# Fitting an antibody to an HMA domain

The starting design was an antibody Fv set against the helices and adjoining loops of an HMA domain-containing protein from Pseudomonadota. Every structure and outcome here was computed, not measured.

Target: MKLSIEDMSCEGCARSVTRAIQRVDPGAEVVVDRPGGTAEVTTAASGEALLAALAQAGYPSQILSR

Starting design: VH: EVQLVESGGGLVQPGGSLRLSCAASGFTSSYRAMHWVRQAPGKGLEWVASIDRLIGANYYADSVKGRFTISADTSKNTAYLQMNSLRAEDTAVYYCAREEIYTGIEYWGQGTLVTVSS VL: DIQMTQSPSSLSASVGDRVTITCRASQSIRNELAWYQQKPGKAPKLLIYSASTLQSGVPSRFSGSRSGTDFTLTISSLQPEDFATYYCQQELGDTWTFGQGTKVEIK

Backbone model:
């Protein structure tokens, strides 16, 4: 699935986003495009669970494609 | 009972090398990362290095970059810190610490002393 | 690097007092902050992670909060076993830094 992720302005935001996703699904494969504000996620977890975890970490997000 | 045990500390001259080991036992679940954190006598905590197995990357404090190398052998449940070109300011107790997937750095060893002195 | 400025460096308090310790980050670190307790001769102990989440087994008199780049550890009623040094730590980015520590002493 592909996510749009707001406010990834910091240098460490890619790692922070990746860690937040992995707290939902430790086996997730995550590729973050920080300048583009997106992440590609291969996961068994629901998109809703990922959005909730990212929001709690301070990264409001939306599902762009499943 | 879960346990982290550091070893390999000792007295070494400036410019020398040491290899620290952190043996984990009793853990039944996966972890995120192993860390080395040091504390100079009478001073605060200083993060040194991390190996994150979920991201697949190693991270170092600027003060040790190029001199220290973190590694892990998953078959032995052991993390290592190779310390080269040691300096007097590297004198500290070195803790290994285990970061859990869902929380933070929950488990710590008791530390091993490294003394760098002429 | 992200600097963590912890204050005060030390404080004296009595059993039963409310104690507040503050860390300020030099830039936004979101909720990527943990609090540790350390007693002399012992390894640090995790108290709080993600700014405000209490670690399992930690007494409910400990709490953490965030306002922007300011983070607070509060002990609502200090107990004899709470006399220790407390550290904040940020976990954002490729490097991690600790605050300088706050020593809580018996008055």
């Amino acid at each position: 699935m592909k996510l749009s992720i707001e406010d990834m302005s910091c240098e460490g935001c890619a790692r922070s986003v990746t860690r937040a996703i992995q707290r939902v699904d430790p086996g997730a494969e995550v590729v973050v495009d920080r300048p583009g504000g997106t992440a590609e996620v291969t996961t068994a977890a629901s998109g809703e669970a990922l959005l909730a975890a990212l929001a709690q970490a301070g990264y409001p997000s939306q599902i762009l494609s499943r | 009972e879960v346990q982290l045990v550091e070893s390999g500390g000792g007295l070494v001259q400036p410019g020398g090398s040491l290899r620290l080991s952190c043996a984990a036992s009793g853990f039944t679940s996966s972890y995120r990362a192993m860390h080395w954190v040091r504390q100079a006598p009478g001073k605060g905590l200083e993060w040194v290095a991390s190996i994150d197995r979920l991201i697949g990357a190693n991270y170092y404090a600027d003060s040790v970059k190029g001199r220290f190398t973190i590694s892990a052998d998953t078959s032995k449940n052991t993390a290592y810190l190779q310390m080269n070109s040691l300096r007097a300011e590297d004198t500290a107790v070195y803790y290994c610490a285990r970061e859990e997937i869902y929380t933070g750095i929950e488990y710590w060893g008791q530390g091993t002393l490294v003394t760098v002195s002429s | 690097d992200i600097q963590m400025t912890q204050s005060p460096s030390s404080l004296s308090a009595s059993v039963g007092d409310r104690v507040t310790i503050t860390c300020r980050a030099s830039q936004s670190i979101r909720n990527e902050l943990a609090w540790y307790q350390q007693k002399p001769g012992k390894a640090p102990k995790l108290l709080i992670y993600s700014a405000s989440t209490l670690q399992s087994g930690v007494p409910s008199r400990f709490s953490g909060s965030r306002s922007g780049t300011d983070f607070t550890l509060t002990i609502s009623s200090l107990q004899p076993e709470d006399f220790a040094t407390y550290y904040c730590q940020q976990e954002l980015g490729d490097t991690w830094t600790f605050g300088q520590g706050t020593k809580v002493e018996i008055k």

Binder residues are marked HC (heavy chain) or LC (light chain), and unmarked residues belong to the target. Numbering is sequential along each chain.

Target R19 sat at the centre, forming salt bridges with HC D52, HC E99 and LC E91, while R15 lay against residues from both chains. On one flank, the heavy chain covered Q22, R23 and P26. On the other, the light chain reached D7, C10 and the stretch from Q56 to Y59. Each candidate was made from the best design so far, called the parent.

## The residues around R15

The first candidate combined LC L92->F and LC W96->Y. The leucine had rested on C10 and G12, and the tryptophan on R15. For binding the target, the pair was predicted to be superior to the parent, and both were carried forward. LC F92 extended to C13 and S16 and made a backbone hydrogen bond to R15, while LC Y96 hydrogen-bonded to R15 and R19. Broader packing or a hydroxyl suited to the arginines could explain the gain.

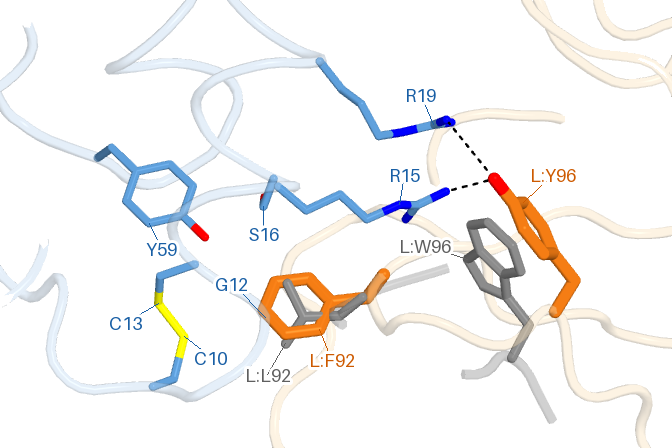
LC L92->F and LC W96->Y near target C10, C13, R15 and R19, with old side chains gray, new ones orange and target residues blue. Dashes in these pictures mark polar contacts in a single prediction; some don't hold up in repeat predictions, and the text doesn't count them.

Next came HC Y59->F and LC F92->Y. HC Y59 had hydrogen-bonded to R15, and LC F92 had covered the patch from C10 to S16. Computationally, this candidate bound less favorably than the parent. HC F59 could only lean on R15, and LC Y92 lost the C13 contact and the backbone bond to R15. Poorer hydrogen bonding around that arginine was a likely cost.

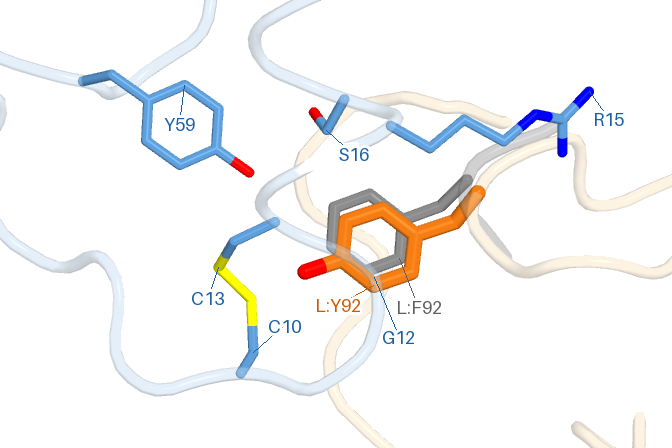
LC F92->Y beside target C10, G12, C13, R15 and S16.

## The central helix and its flanks

HC E99->S, HC I101->Y and HC Y102->N rewrote CDR-H3, where the glutamate had paired with R19, the isoleucine had touched P26, and the tyrosine had lain against R23 and P26. This binder was predicted to underperform the parent by a wide margin. It could not be placed reliably, so its contacts were unknown. Removing a charge partner of R19 was one plausible cause.

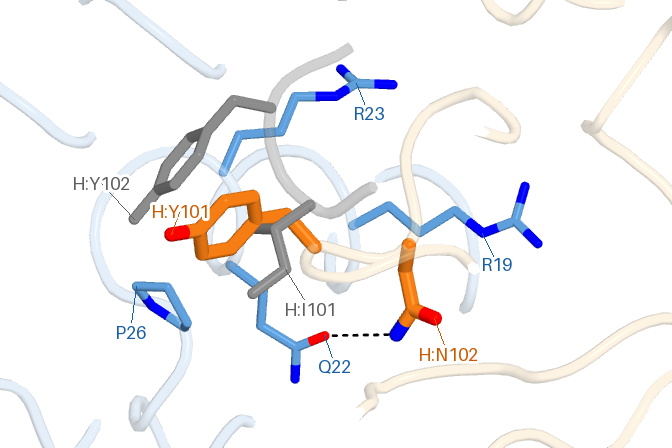
HC I101->Y and HC Y102->N with target R19, Q22, R23 and P26.

HC Y102->D replaced the same ring, this time with LC R30->L, whose arginine had formed a salt bridge with D7 and hydrogen bonds to D7, G58 and target Y59. Under these replacements, predicted affinity fell sharply. HC D102 only grazed R23, and LC L30 lay on G58 and target Y59 without polar bonds. The light chain's salt bridges to R19 also disappeared. Either replacement could have unsettled the fit.

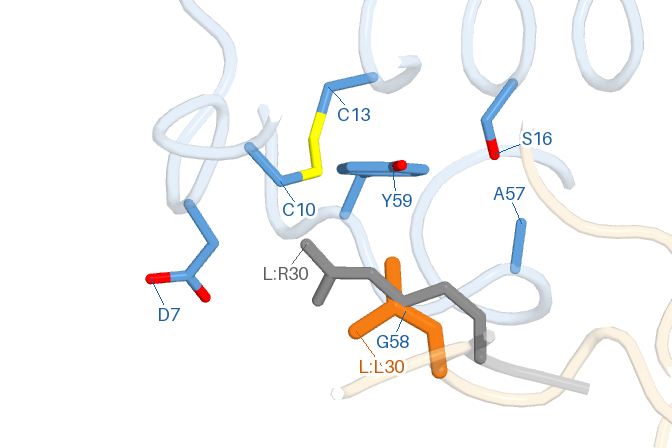
LC R30->L near target D7, G58 and Y59.

Another candidate joined HC A33->G, HC I55->L and LC F92->L. The alanine had no lasting target contact, the isoleucine had touched R15, T18 and R19, and the phenylalanine had covered C10, G12, C13 and S16. This sequence was modelled to bind more tightly and became the parent. HC G33 stayed off the target, HC L55 kept the same partners, and LC L92 gave up C13. Elsewhere, LC N31 settled against A57 and G58, which may have helped, but the contacts did not single out any replacement.

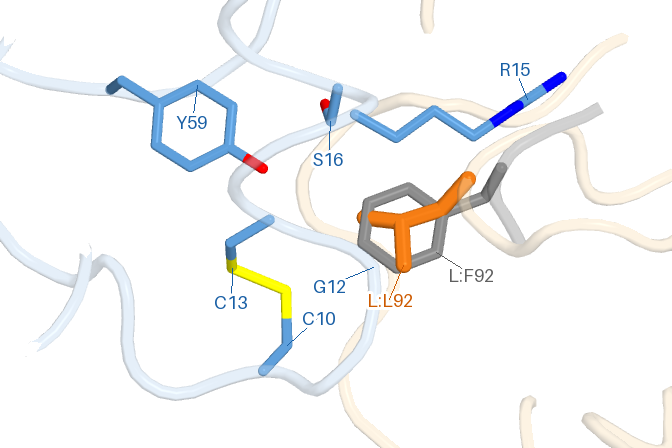
LC F92->L beside target C10, G12, C13 and S16.

HC E99->R reversed the charge of an R19 partner, while LC L92->F put a ring back where leucine had touched C10, G12 and S16. Grafting both onto the parent greatly loosened its predicted grip, and no dependable bound arrangement emerged. Because an earlier parent had accommodated LC F92, repulsion between HC R99 and R19 seemed the likelier cause.

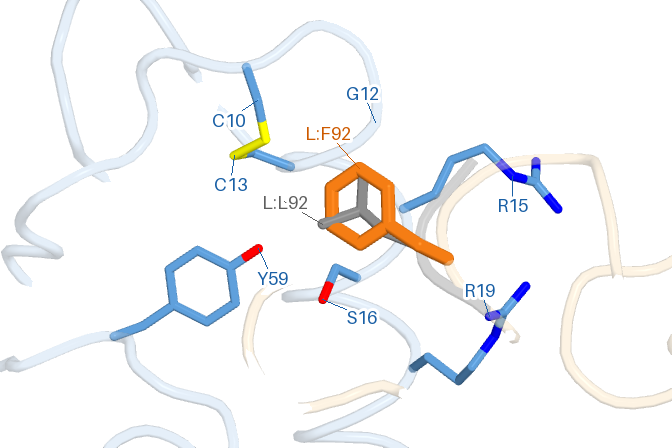
LC L92->F with target C10, G12, S16 and R19.

HC R32->W was paired with HC Y102->M. The arginine had lain along R19 despite their like charges, hydrogen-bonding to its backbone and to Q22, and the tyrosine had rested on R23. As a binder, this candidate was presumably far inferior to the parent. HC M102 still reached R23, but HC W32 made no lasting contact. HC D52 switched from R19 to R15 and HC L54 let go of Q22, suggesting that the heavy chain had slipped on the helix.

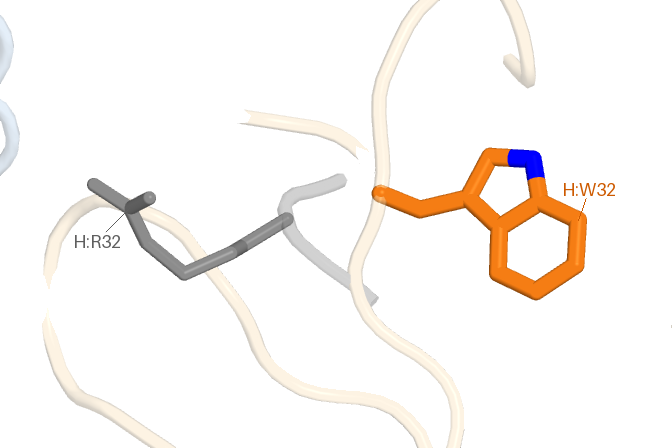
HC R32->W, with the old binder laid onto the new pose and no target residue close enough to draw.

HC E99->W came with LC S28->T and LC T53->V. The original residues had, respectively, paired with R19, brushed C10 and hydrogen-bonded to Q56. In the computation, this binder compared very unfavorably with the parent, and its position on the target was uncertain. A bulky neutral ring could not replace the salt bridge to R19, nor valine the hydroxyl facing Q56, so both may have contributed.

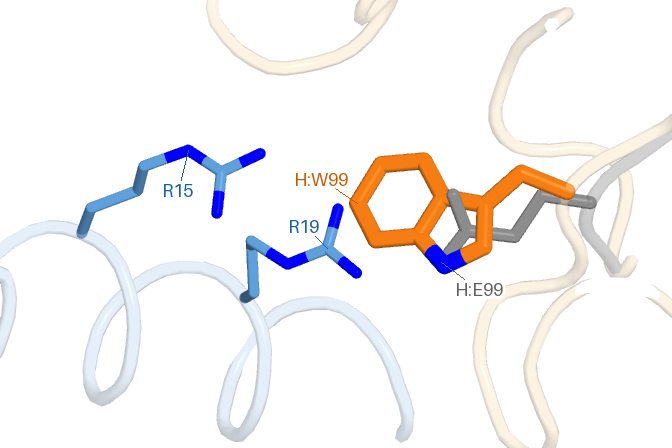
HC E99->W near target R15 and R19, with the variant laid onto the earlier design's pose.

## CDR-H2 and the light-chain loops

HC Y59->I and LC G93->A both altered neighbours of R15. The tyrosine had offered it a ring and a hydrogen bond, and the glycine a backbone hydrogen bond. The resulting binder was expected to fall far short of the parent, and it had no trustworthy placement. Isoleucine lacks the ring and hydroxyl, while alanine restricts backbone shapes open to glycine, so either might have disturbed the seat for R15.

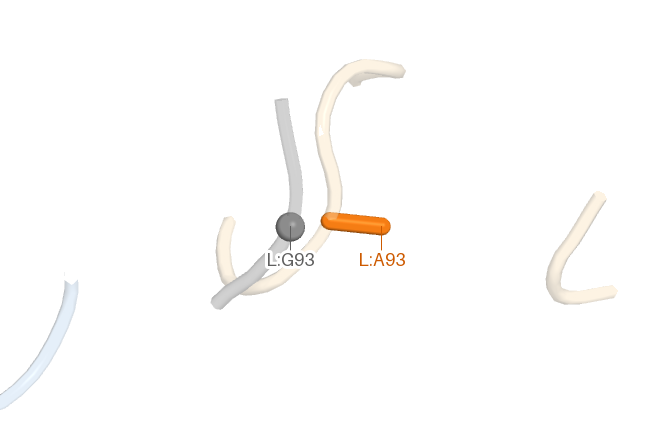
LC G93->A, with no target residue close enough to draw.

LC N31->F and LC T53->Q changed the rim. The asparagine had bonded to the backbone of Q56 and A57 and touched G58, and the threonine had bonded to Q56. With these replacements, predicted affinity hardly moved, and the parent was retained. LC F31 rested on A57, LC Q53 made no regular contact, and LC R30 lost its salt bridge to D7. The contacts did not explain why these losses cost so little.

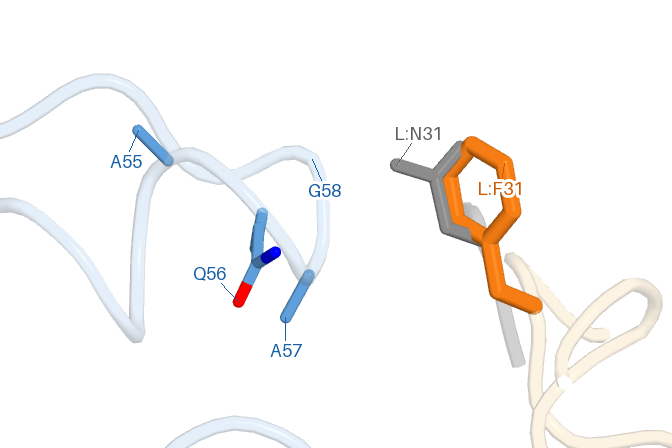
LC N31->F beside target A55, Q56, A57 and G58.

HC R32->Y and HC L55->D replaced the arginine bonded to R19 and Q22 and the leucine lying across R15, T18 and R19. The sequence containing them was computed to bind much more loosely. HC Y32 kept the bond to the R19 backbone and still touched Q22, but HC D55 came away from the target. HC D52 again moved to R15, and HC L54 released Q22. Even beside arginines, an acid seemed a poor substitute for nonpolar packing, although its effect was not isolated.

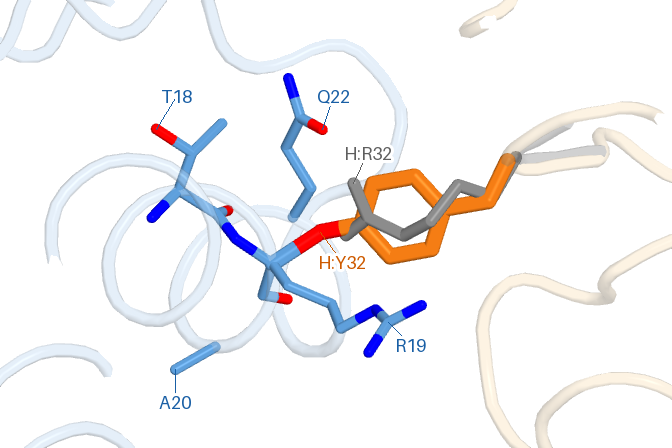
HC R32->Y near target T18, R19 and Q22, with the old binder laid onto the new pose.

LC S28->W and LC G93->D enlarged a serine that had skimmed C10 and the glycine whose backbone bonded to R15. Adding them to the parent weakened its modelled hold. LC W28 found no steady partner. LC D93 preserved the backbone bond, but HC Y59 lost contact with R15, so the added side chain may have disturbed that arginine's surroundings.

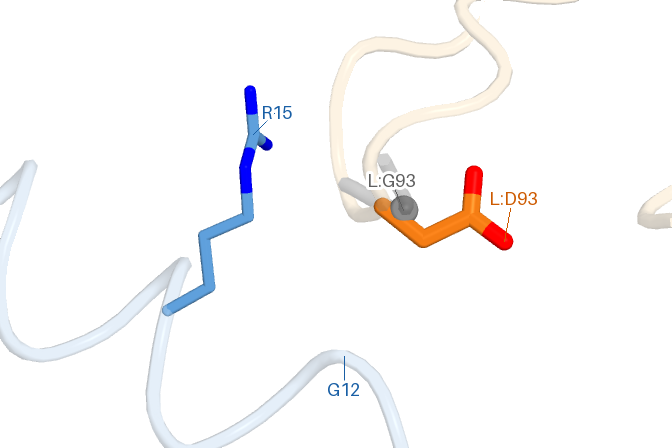
LC G93->D beside target G12 and R15.

HC R32->K kept the positive charge at the position touching R19 and Q22, and LC L92->F enlarged the leucine over C10, G12 and S16. In predicted binding, this candidate was greatly inferior to the parent, with no reliable structure to inspect. Lysine may have been unable to reproduce arginine's flat, hydrogen-bonding tip, though the phenylalanine could have shared the blame.

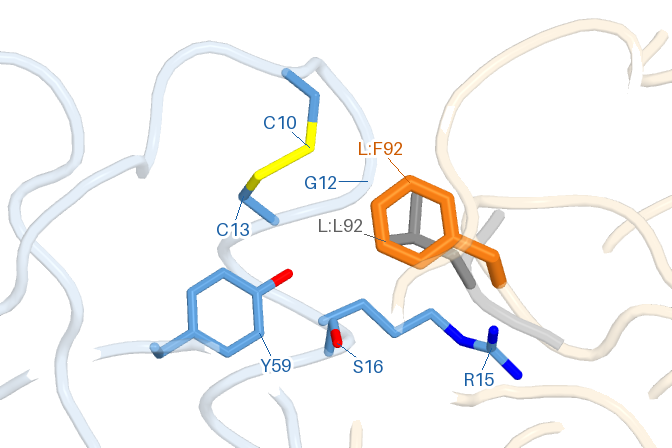
LC L92->F with target C10, G12, C13 and S16.

## Around S16, R23 and the D7 loop

LC E32->Q and LC L92->I were tried together. The glutamate had hydrogen-bonded to S16 and formed a salt bridge with R23, while the leucine had covered C10, G12 and S16. Computationally, this binder compared favorably with the parent and took its place. LC I92 kept the leucine's contacts, and LC Q32 lay against S16 and bonded to the A57 backbone. R23 gained hydrogen bonds from LC S50 and the backbone of HC T103. An amide can donate a hydrogen bond where a carboxylate cannot, which may have helped, though the two replacements were not separated.

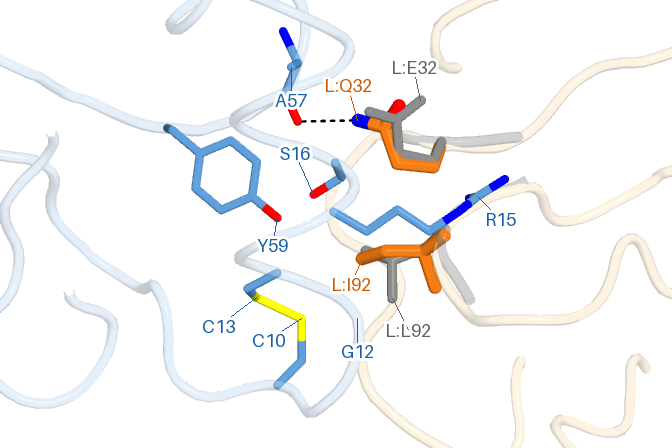
LC L92->I and LC E32->Q near target C10, G12, S16 and A57.

LC Y49->D changed a framework residue that had only brushed Q56, and LC D94->I one with no steady target contact. This binder was predicted to perform far below the parent. LC D49 gained a salt bridge to R23 and LC I94 grazed R15, but HC R32 lost its bond to the R19 backbone and HC Y59 its bond to R15. The original residues may have supported the binding loops indirectly.

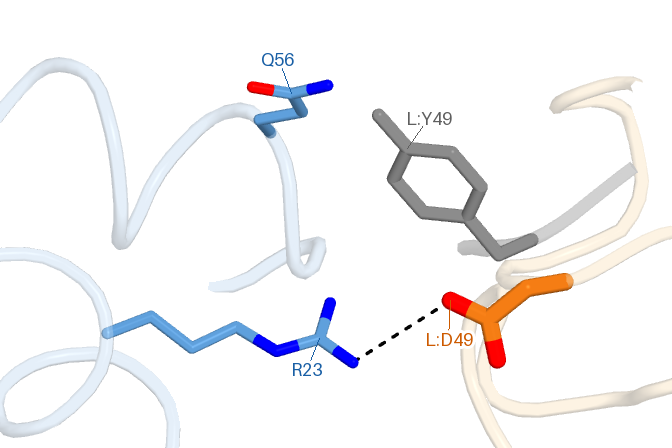
LC Y49->D near target R23 and Q56.

HC L55->P and HC Y102->G removed the leucine spanning R15, T18 and R19 and the ring against R23. Under this pair, computed affinity dropped steeply. The proline scarcely reached T18, and the glycine scarcely reached R23. HC L54 also shifted from Q22 and P26 to G27. Lost packing and altered loop shapes were both plausible causes.

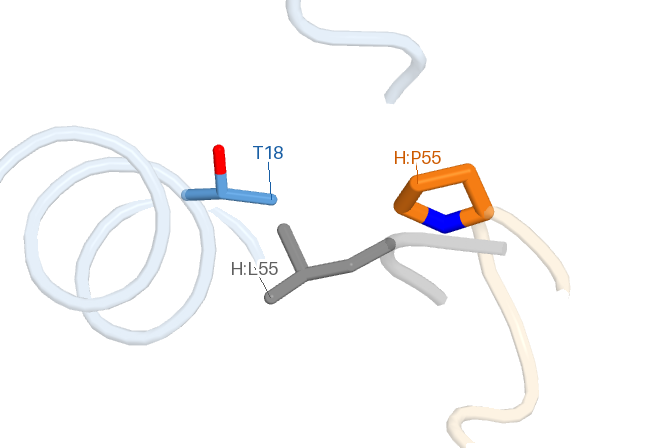
HC L55->P near target T18, with the old binder laid onto the new pose.

HC Y102->F took the hydroxyl off the ring resting on R23, while LC R30->L replaced the arginine engaging D7, G58 and target Y59. This sequence was predicted to bind far more loosely than the parent. HC F102 still lay on R23, whereas LC L30 retained only target Y59, and its neighbours LC N31 and LC Q32 lost packing. That pointed toward the missing arginine, without clearing the other replacement.

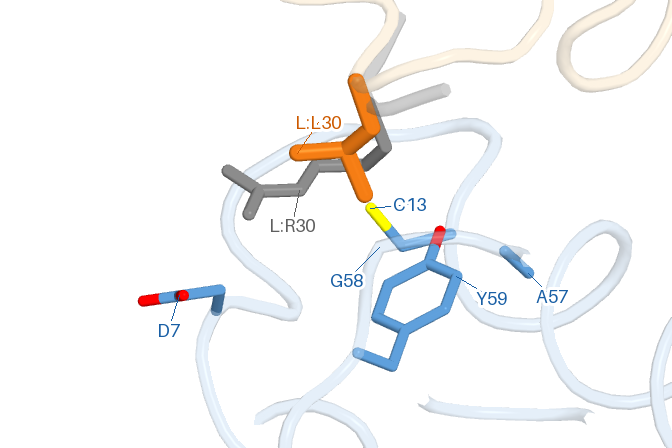
LC R30->L beside target D7, A57, G58 and Y59.

## What this target wants

The best design was the candidate that introduced LC E32->Q and LC L92->I, having inherited HC A33->G, HC I55->L and LC W96->Y. It was predicted to bind far better than the start, with a confidently modelled interface.

Final design: VH: EVQLVESGGGLVQPGGSLRLSCAASGFTSSYRGMHWVRQAPGKGLEWVASIDRLLGANYYADSVKGRFTISADTSKNTAYLQMNSLRAEDTAVYYCAREEIYTGIEYWGQGTLVTVSS VL: DIQMTQSPSSLSASVGDRVTITCRASQSIRNQLAWYQQKPGKAPKLLIYSASTLQSGVPSRFSGSRSGTDFTLTISSLQPEDFATYYCQQEIGDTYTFGQGTKVEIK

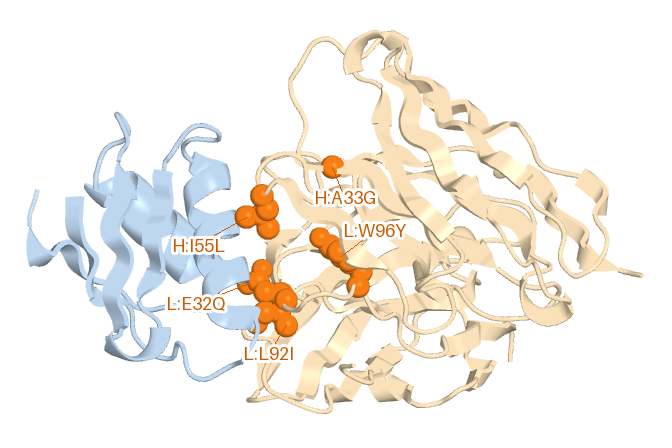
The whole final complex, with the target pale blue, the binder pale orange and side chains that differ from the start as orange spheres.

The predictions favored a binder built around the target's helical arginines. R19 was best served by acids at HC 52 and HC 99, with HC R32 bonding to its backbone and to Q22. R15 suited tyrosines at HC 59 and LC 96, plus backbone bonds from a CDR-L3 that kept LC G93. R23 suited HC Y102 and neutral hydrogen-bond partners.

Around that core, they favored leucine at HC 55, an aliphatic side chain at LC 92, glutamine at LC 32, and arginine at LC 30 facing D7. The rim at LC 31 and LC 53 appeared more tolerant.

The predictions argued against removing the acid at HC 99, replacing HC R32 or LC R30, stripping packing from HC 55 or HC 102, and adding acids merely because arginines were near. Since every candidate carried multiple replacements, these preferences remain inferences from combinations.